Design review of a helical minibinder for a Flavobacteriaceae ribonuclease Z

The target is ribonuclease Z from a Flavobacteriaceae bacterium, and the sequence used here may be just one domain of the protein.

Target sequence: MKISQHHNTTVFSWDDTDPTGIDFIKLIQAQFKKMHHDNIVIDLSAIKSLKLKHVLEFSELNTYNKEQVLKSFVVVIGTMSVSQLPGDIATAPTLQEALDIVEMEEIERDLGY

The site lies at its C-terminal end, on a helical stretch that mixes acidic and hydrophobic side chains. The binder is a three-helix minibinder of 63 residues.

Starting design: SRRERFAPRIVAFAVEQAQRMGEEEGERMVQEYLAEMVERLGLEPESREEMAEEVFRELRAAQ

All structures and binding outcomes here come from prediction, and none is measured.

The site runs from target Q96 to the terminal Y113, with the nonpolar M104, I107 and L111 set among the acidic D100, E103, E108 and D110. At the start, binder helix 1 meets it through R2, R5, F6, R9, I10 and F13, and helix 2 through M29, Y33, E36, M37, R40 and L41. Each round makes replacements in the running best, initially the starting design, and is compared with it.

Round 1 replaces M with L at position 29 in helix 2, and the variant scores level with the running best. Both side chains pack against target Y113, suggesting that either flexible methionine or branched leucine can supply this nonpolar contact. M29 stays.

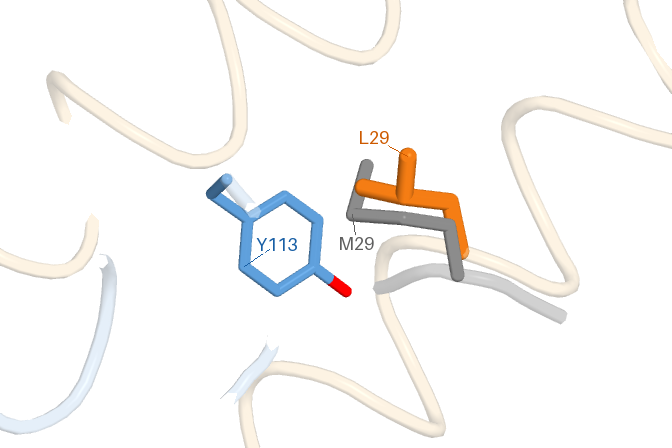
M to L at position 29 beside target Y113, with the old side chain in gray, the new one in orange and target residues in blue. In every panel, a dashed line is a polar contact in that particular model; a bond that most other predictions lack is treated as absent in the text.

Round 2 combines R to N at position 5 with Y to N at position 33, and predicted binding is about unchanged. Binder R5 gives up its packing on target Q96 and its salt bridge to D100, while N33 touches L111 in place of the tyrosine's hydrogen bond to E108. The pose shifts, and binder R3 pairs with target D100 and E103, which may offset the losses. Neither replacement is kept.

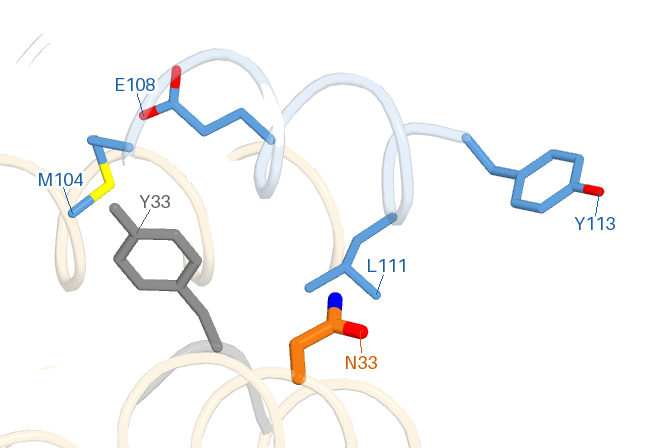
Y to N at position 33, with target M104, E108, L111 and Y113.

In round 3, E to R at position 58 and R to E at position 60 are together predicted to boost binding. Both sit in helix 3 and have no lasting contact with the target before or after, so the contacts do not explain the gain. Net charge is unchanged, though moving the charges might affect the binder's own fold. The pair enters the running best.

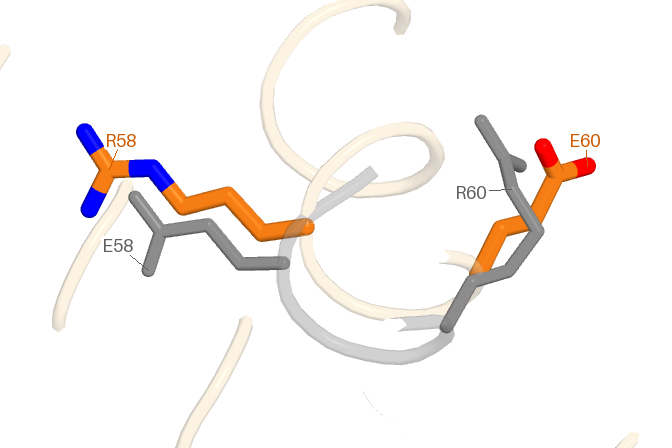
E to R at position 58 and R to E at position 60, with no target residue near enough to draw.

Round 4 changes R to I at position 40 and L to M at position 41, and the design ranks far lower. Binder I40 still packs on target I107 but cannot form the arginine's salt bridge to D110. Its neighbor in helix 2, M41, touches target M104, whereas leucine lay against E103 and I107. The lost charge pair is a plausible cause, although this round cannot separate the replacements.

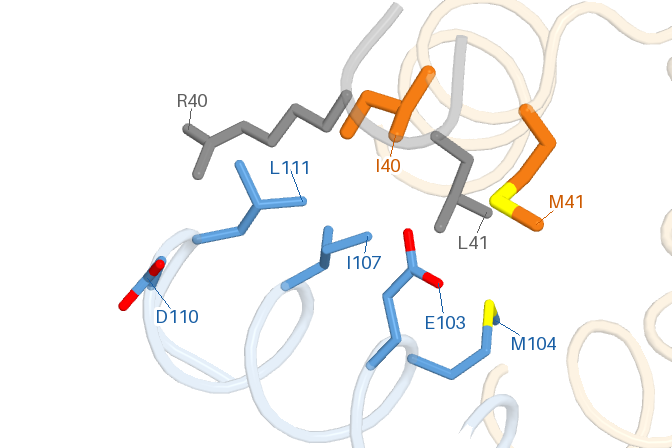
R to I at position 40 and L to M at position 41, with target E103, M104, I107, D110 and L111.

Round 5 tries R to V at position 40 alone, which is expected to give a much weaker binder. Valine packs on target E103 and I107, but the D110 salt bridge again disappears, and binder R5 and R9 lose packing contacts. Arginine probably suits this spot because its aliphatic stem can cover I107 while its charged tip reaches D110. R40 is retained.

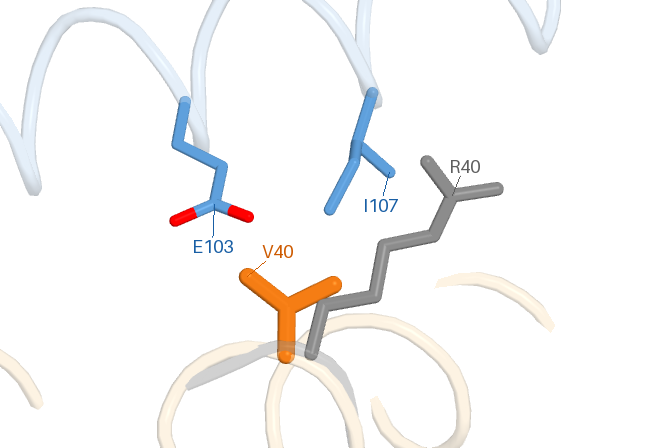
V in place of R at position 40, with the old binder laid onto the new pose and target E103 and I107 drawn.

Round 6 pairs Q to N at position 17 with Y to F at position 33, and the variant underperforms in silico. Binder N17 packs on target Y113, which glutamine only grazed. F33 lies against target E108, L111 and Y113 but lacks the hydroxyl that hydrogen-bonded to E108. The extra packing may not repay that loss, though position 17 could also contribute.

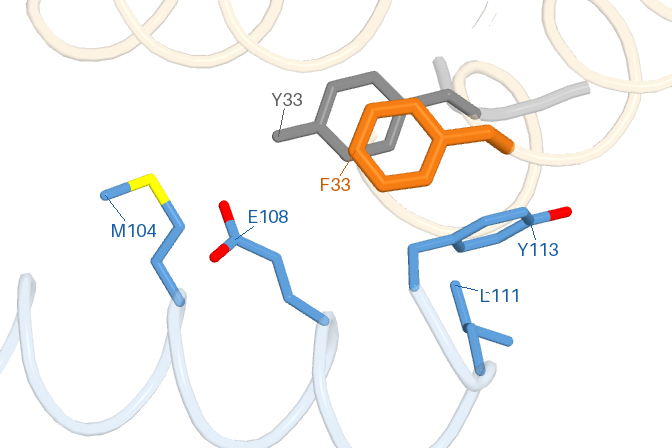
Y to F at position 33, with target M104, E108, L111 and Y113.

With I to M at position 10 and L to R at position 41, round 7 scores far below the running best. No reliable binding pose emerges, so there are no new contacts to read. Binder I10 had rested on target M104, and L41 on E103 and I107. A charge at 41 may sit poorly against I107 despite the acids nearby, but either replacement could be responsible.

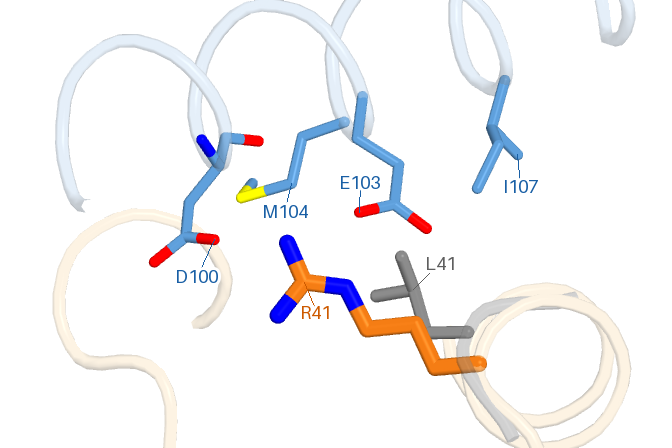
L to R at position 41, laid onto the earlier design's pose, with target D100, E103, M104 and I107.

Round 8 introduces F to R at position 6 and I to Y at position 10, a combination predicted to diminish binding sharply. Again the model cannot place the binder with confidence. Both original residues pack on target M104, with F6 also against D100. Putting a charge and a bulky polar ring there at once may spoil the fit around the methionine.

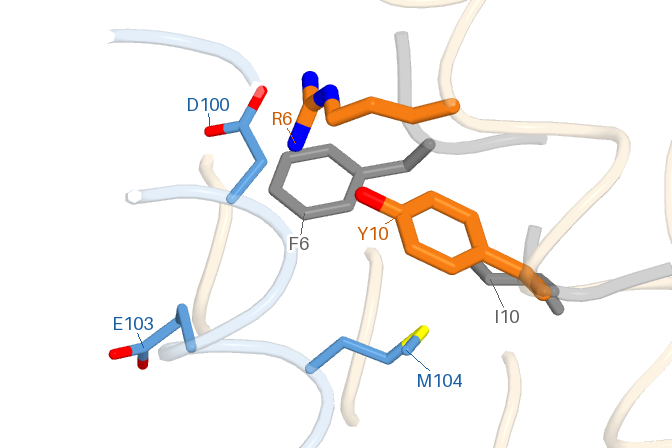
F to R at position 6 and I to Y at position 10, with target D100, E103 and M104.

Round 9 makes F to Y at position 6 and Q to F at position 17, and the design ranks about the same. Binder Y6 keeps the packing on target D100 and M104 and adds a hydrogen bond to D100, while F17 packs on Y113. Nearby arginines change partners, with binder R3 engaging D100 and E103 and R5 moving to E97. The new contacts bring no net predicted benefit, and the running best is unchanged.

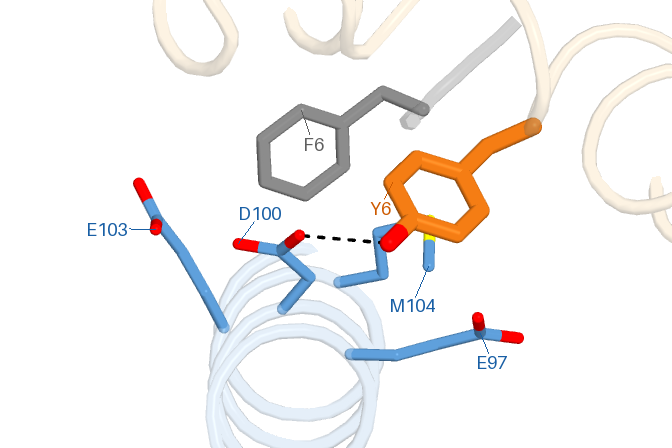
F to Y at position 6, with target E97, D100, E103 and M104.

In round 10, R to Q at position 2 with Q to Y at position 17 is expected to make a far weaker binder. The pose becomes too uncertain to interpret. Binder R2 had formed a salt bridge with target E103, while Q17 only brushed Y113. Since the preceding round tolerated a ring at 17, the lost positive charge is the likelier cause, though it is not tested alone.

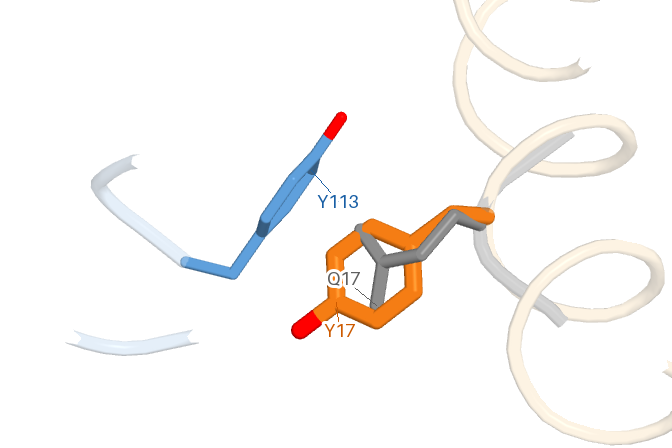
Q to Y at position 17, laid onto the earlier design's pose, beside target Y113.

Round 11 replaces F with I at position 6, leaving predicted binding essentially where it was. Isoleucine packs on target D100 and M104 just as phenylalanine does, so an aromatic ring appears unnecessary for that job. F6 remains for this round.

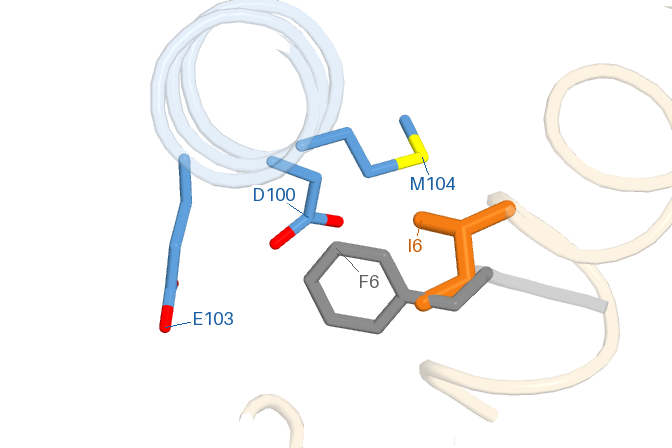
F to I at position 6, with target D100, E103 and M104.

Round 12 brings R to Q at position 9 and E to M at position 36, and the variant ranks much lower. Binder R9 had packed on target I101 and M104, but the shorter glutamine scarcely reaches M104, and neighboring I10 loses its contact there too. M36 adds target I107 to the existing L111 contact. Thinner coverage of M104 and less positive charge on helix 1 may outweigh that addition.

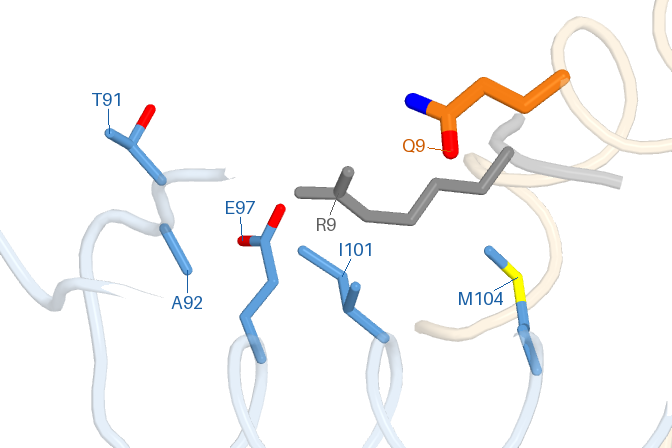
R to Q at position 9, with target T91, A92, E97, I101 and M104.

For round 13, R to Y at position 2 and R to Y at position 9 together underperform badly in silico. Binder Y2 hydrogen-bonds to and packs on target E97 instead of pairing with E103. Y9 keeps M104 but loses I101, and binder R5 lets go of Q96 and D100. Neutral rings seem a poor exchange for arginines on this acidic surface, although each position's share is unknown.

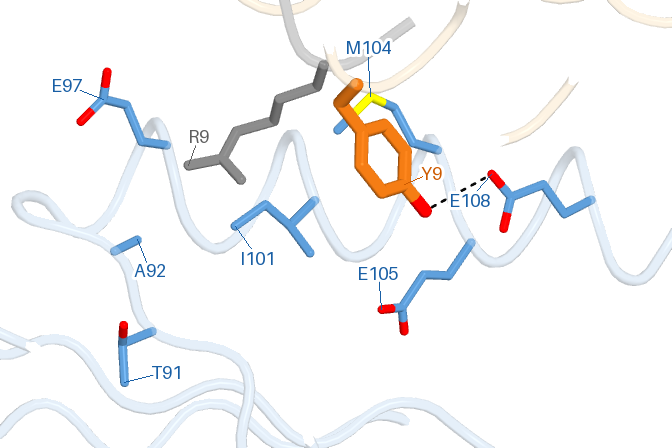
R to Y at position 9, with target residues including E97, I101, M104, E105 and E108.

Round 14 uses R to M at position 2 and R to E at position 40, and scores far below the running best. No dependable pose is found. The replacements remove the arginines that paired with target E103 and D110, and binder E40 would put a negative charge near D110. Repulsion is a reasonable inference, in line with the other losses of R40.

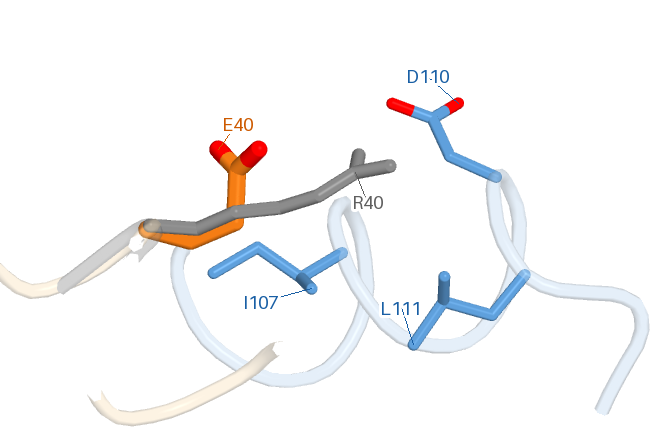
R to E at position 40, laid onto the earlier design's pose, with target I107, D110 and L111.

Round 15 changes F to S at position 6 and F to K at position 13, which is predicted to diminish binding. The small serine makes only glancing contact with target D100 and M104. Binder K13 packs on target E108 without a salt bridge and loses the phenylalanine's contact with Y113. Reduced packing at either end of this stretch of helix 1 could account for the decline.

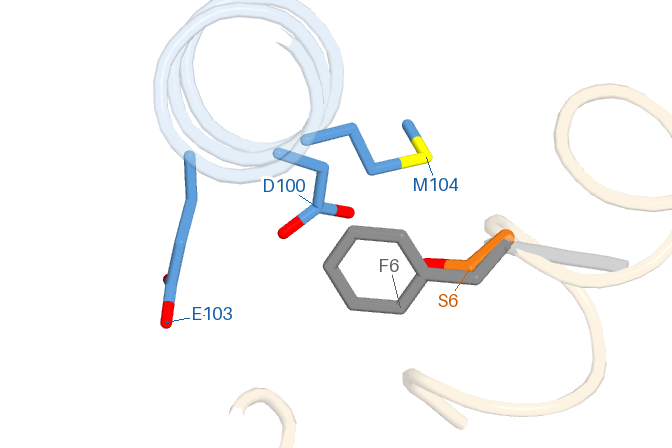
F to S at position 6, with target D100, E103 and M104.

Round 16 replaces F with H at position 6, and the variant outperforms the running best in silico. Histidine preserves the packing on target D100 and M104 and adds a hydrogen bond to D100. Binder R2 moves from target E103 to Q96 and D100, and R3 gains a salt bridge to D100 as R5 releases it. A compact polar ring seems well matched to a spot between an acid and a methionine. Tyrosine made the same hydrogen bond without a gain in round 9, albeit with a second replacement, so ring size or the rearranged arginines may also matter. H6 is carried forward.

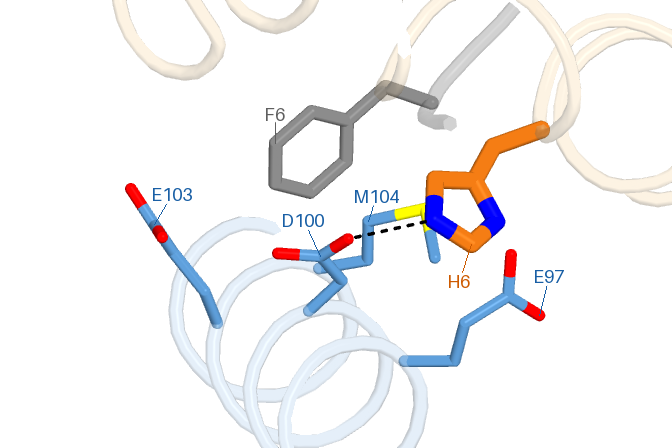
F to H at position 6, with target E97, D100, E103 and M104.

Round 17 combines Q to N at position 17 with Y to W at position 33, and the result is expected to be a much weaker binder. N17, like glutamine, hardly meets target Y113. Binder W33 packs on target I107 and E108 but loses the hydrogen bond, while M37 loses E108 and R3 loses its salt bridges. The larger ring may unsettle the interface, though N17 cannot be ruled out.

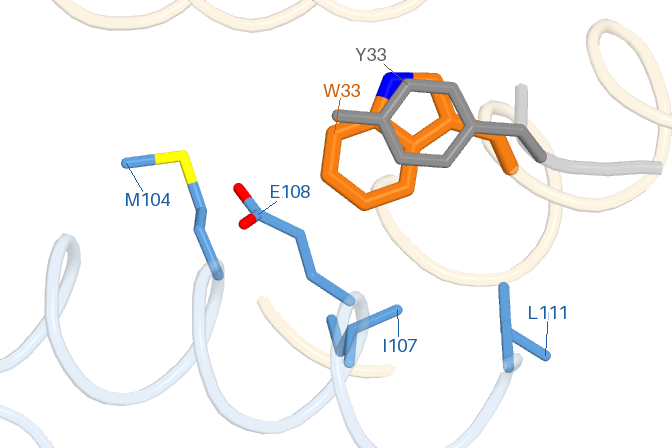
Y to W at position 33, with target M104, I107, E108 and L111.

In round 18, Y to Q at position 33 alone ranks far lower. The complex has no trustworthy pose. Glutamine can donate a hydrogen bond, but probably cannot reproduce the tyrosine's reach and packing against target E108. Asparagine was tolerated here in round 2, though with another replacement, an earlier running best and a shifted pose, so the need for tyrosine may depend on how the binder sits.

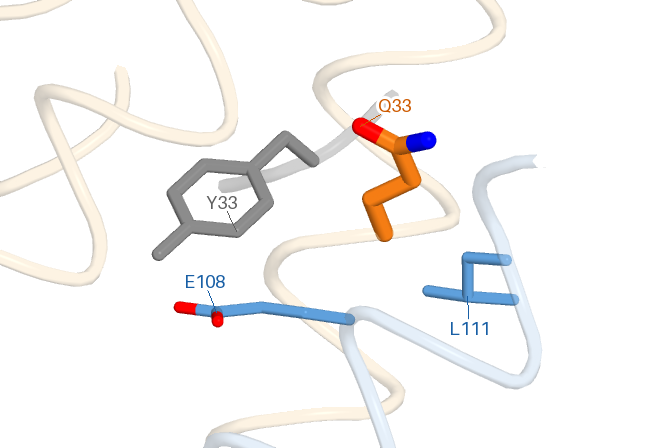
Y to Q at position 33, with target E108 and L111.

Round 19 makes R to F at position 3 and I to F at position 10, and scores below the running best. Binder F3 has no persistent target contact, where arginine paired with D100 and E103. F10 barely reaches target M104 despite its size, and binder R9 also loses that contact. Lost charge pairing and poorer packing are both plausible causes, and the pair is dropped.

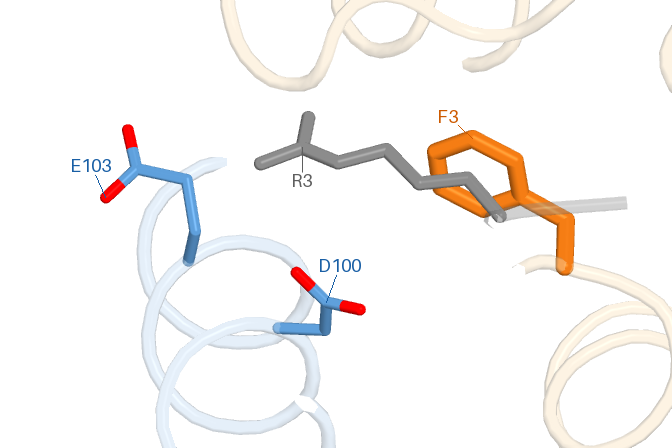
R to F at position 3, with target D100 and E103.

The overall best is the round 16 design, which carries F to H at position 6, E to R at position 58 and R to E at position 60. It ranks far higher than the starting design, and its interface is predicted with confidence.

Final design: SRRERHAPRIVAFAVEQAQRMGEEEGERMVQEYLAEMVERLGLEPESREEMAEEVFRRLEAAQ

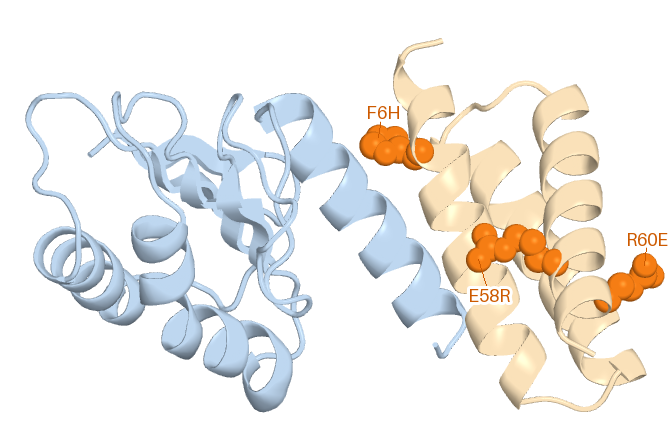
The whole final complex, with the target in pale blue, the binder in pale orange and the side chains that differ from the start as orange spheres.

For this target, the predictions favor nonpolar packing along the exposed helix, bordered by positive charges. Binder I10, M37 and L41 cover target M104, with the latter two also on I107, while E36 lies against I107 and L111, and F13 and M29 meet Y113. Leucine serves equally at 29. Position 6 appears to need enough bulk to reach M104, and does best with histidine, which also hydrogen-bonds to D100. In this pose, position 33 favors tyrosine, which both packs on and hydrogen-bonds to target E108.

Around that core, the final model pairs binder R2 and R3 with target D100, R3 also with E103, R5 with E97, R9 with E108 and R40 with D110. The case for R40 is clearest, since replacing it alone causes a large predicted loss, whereas R5 appears more dispensable. The predictions argue against neutral or acidic residues at 40 and against Q or W at 33. On the weaker evidence of paired replacements, they also discourage removing the arginines at 2, 3 and 9, placing an aromatic ring at 10, or putting a charge at 13 or 41. The helix 3 pair, R58 and E60, is worth keeping for its predicted gain, even though no target contact accounts for it.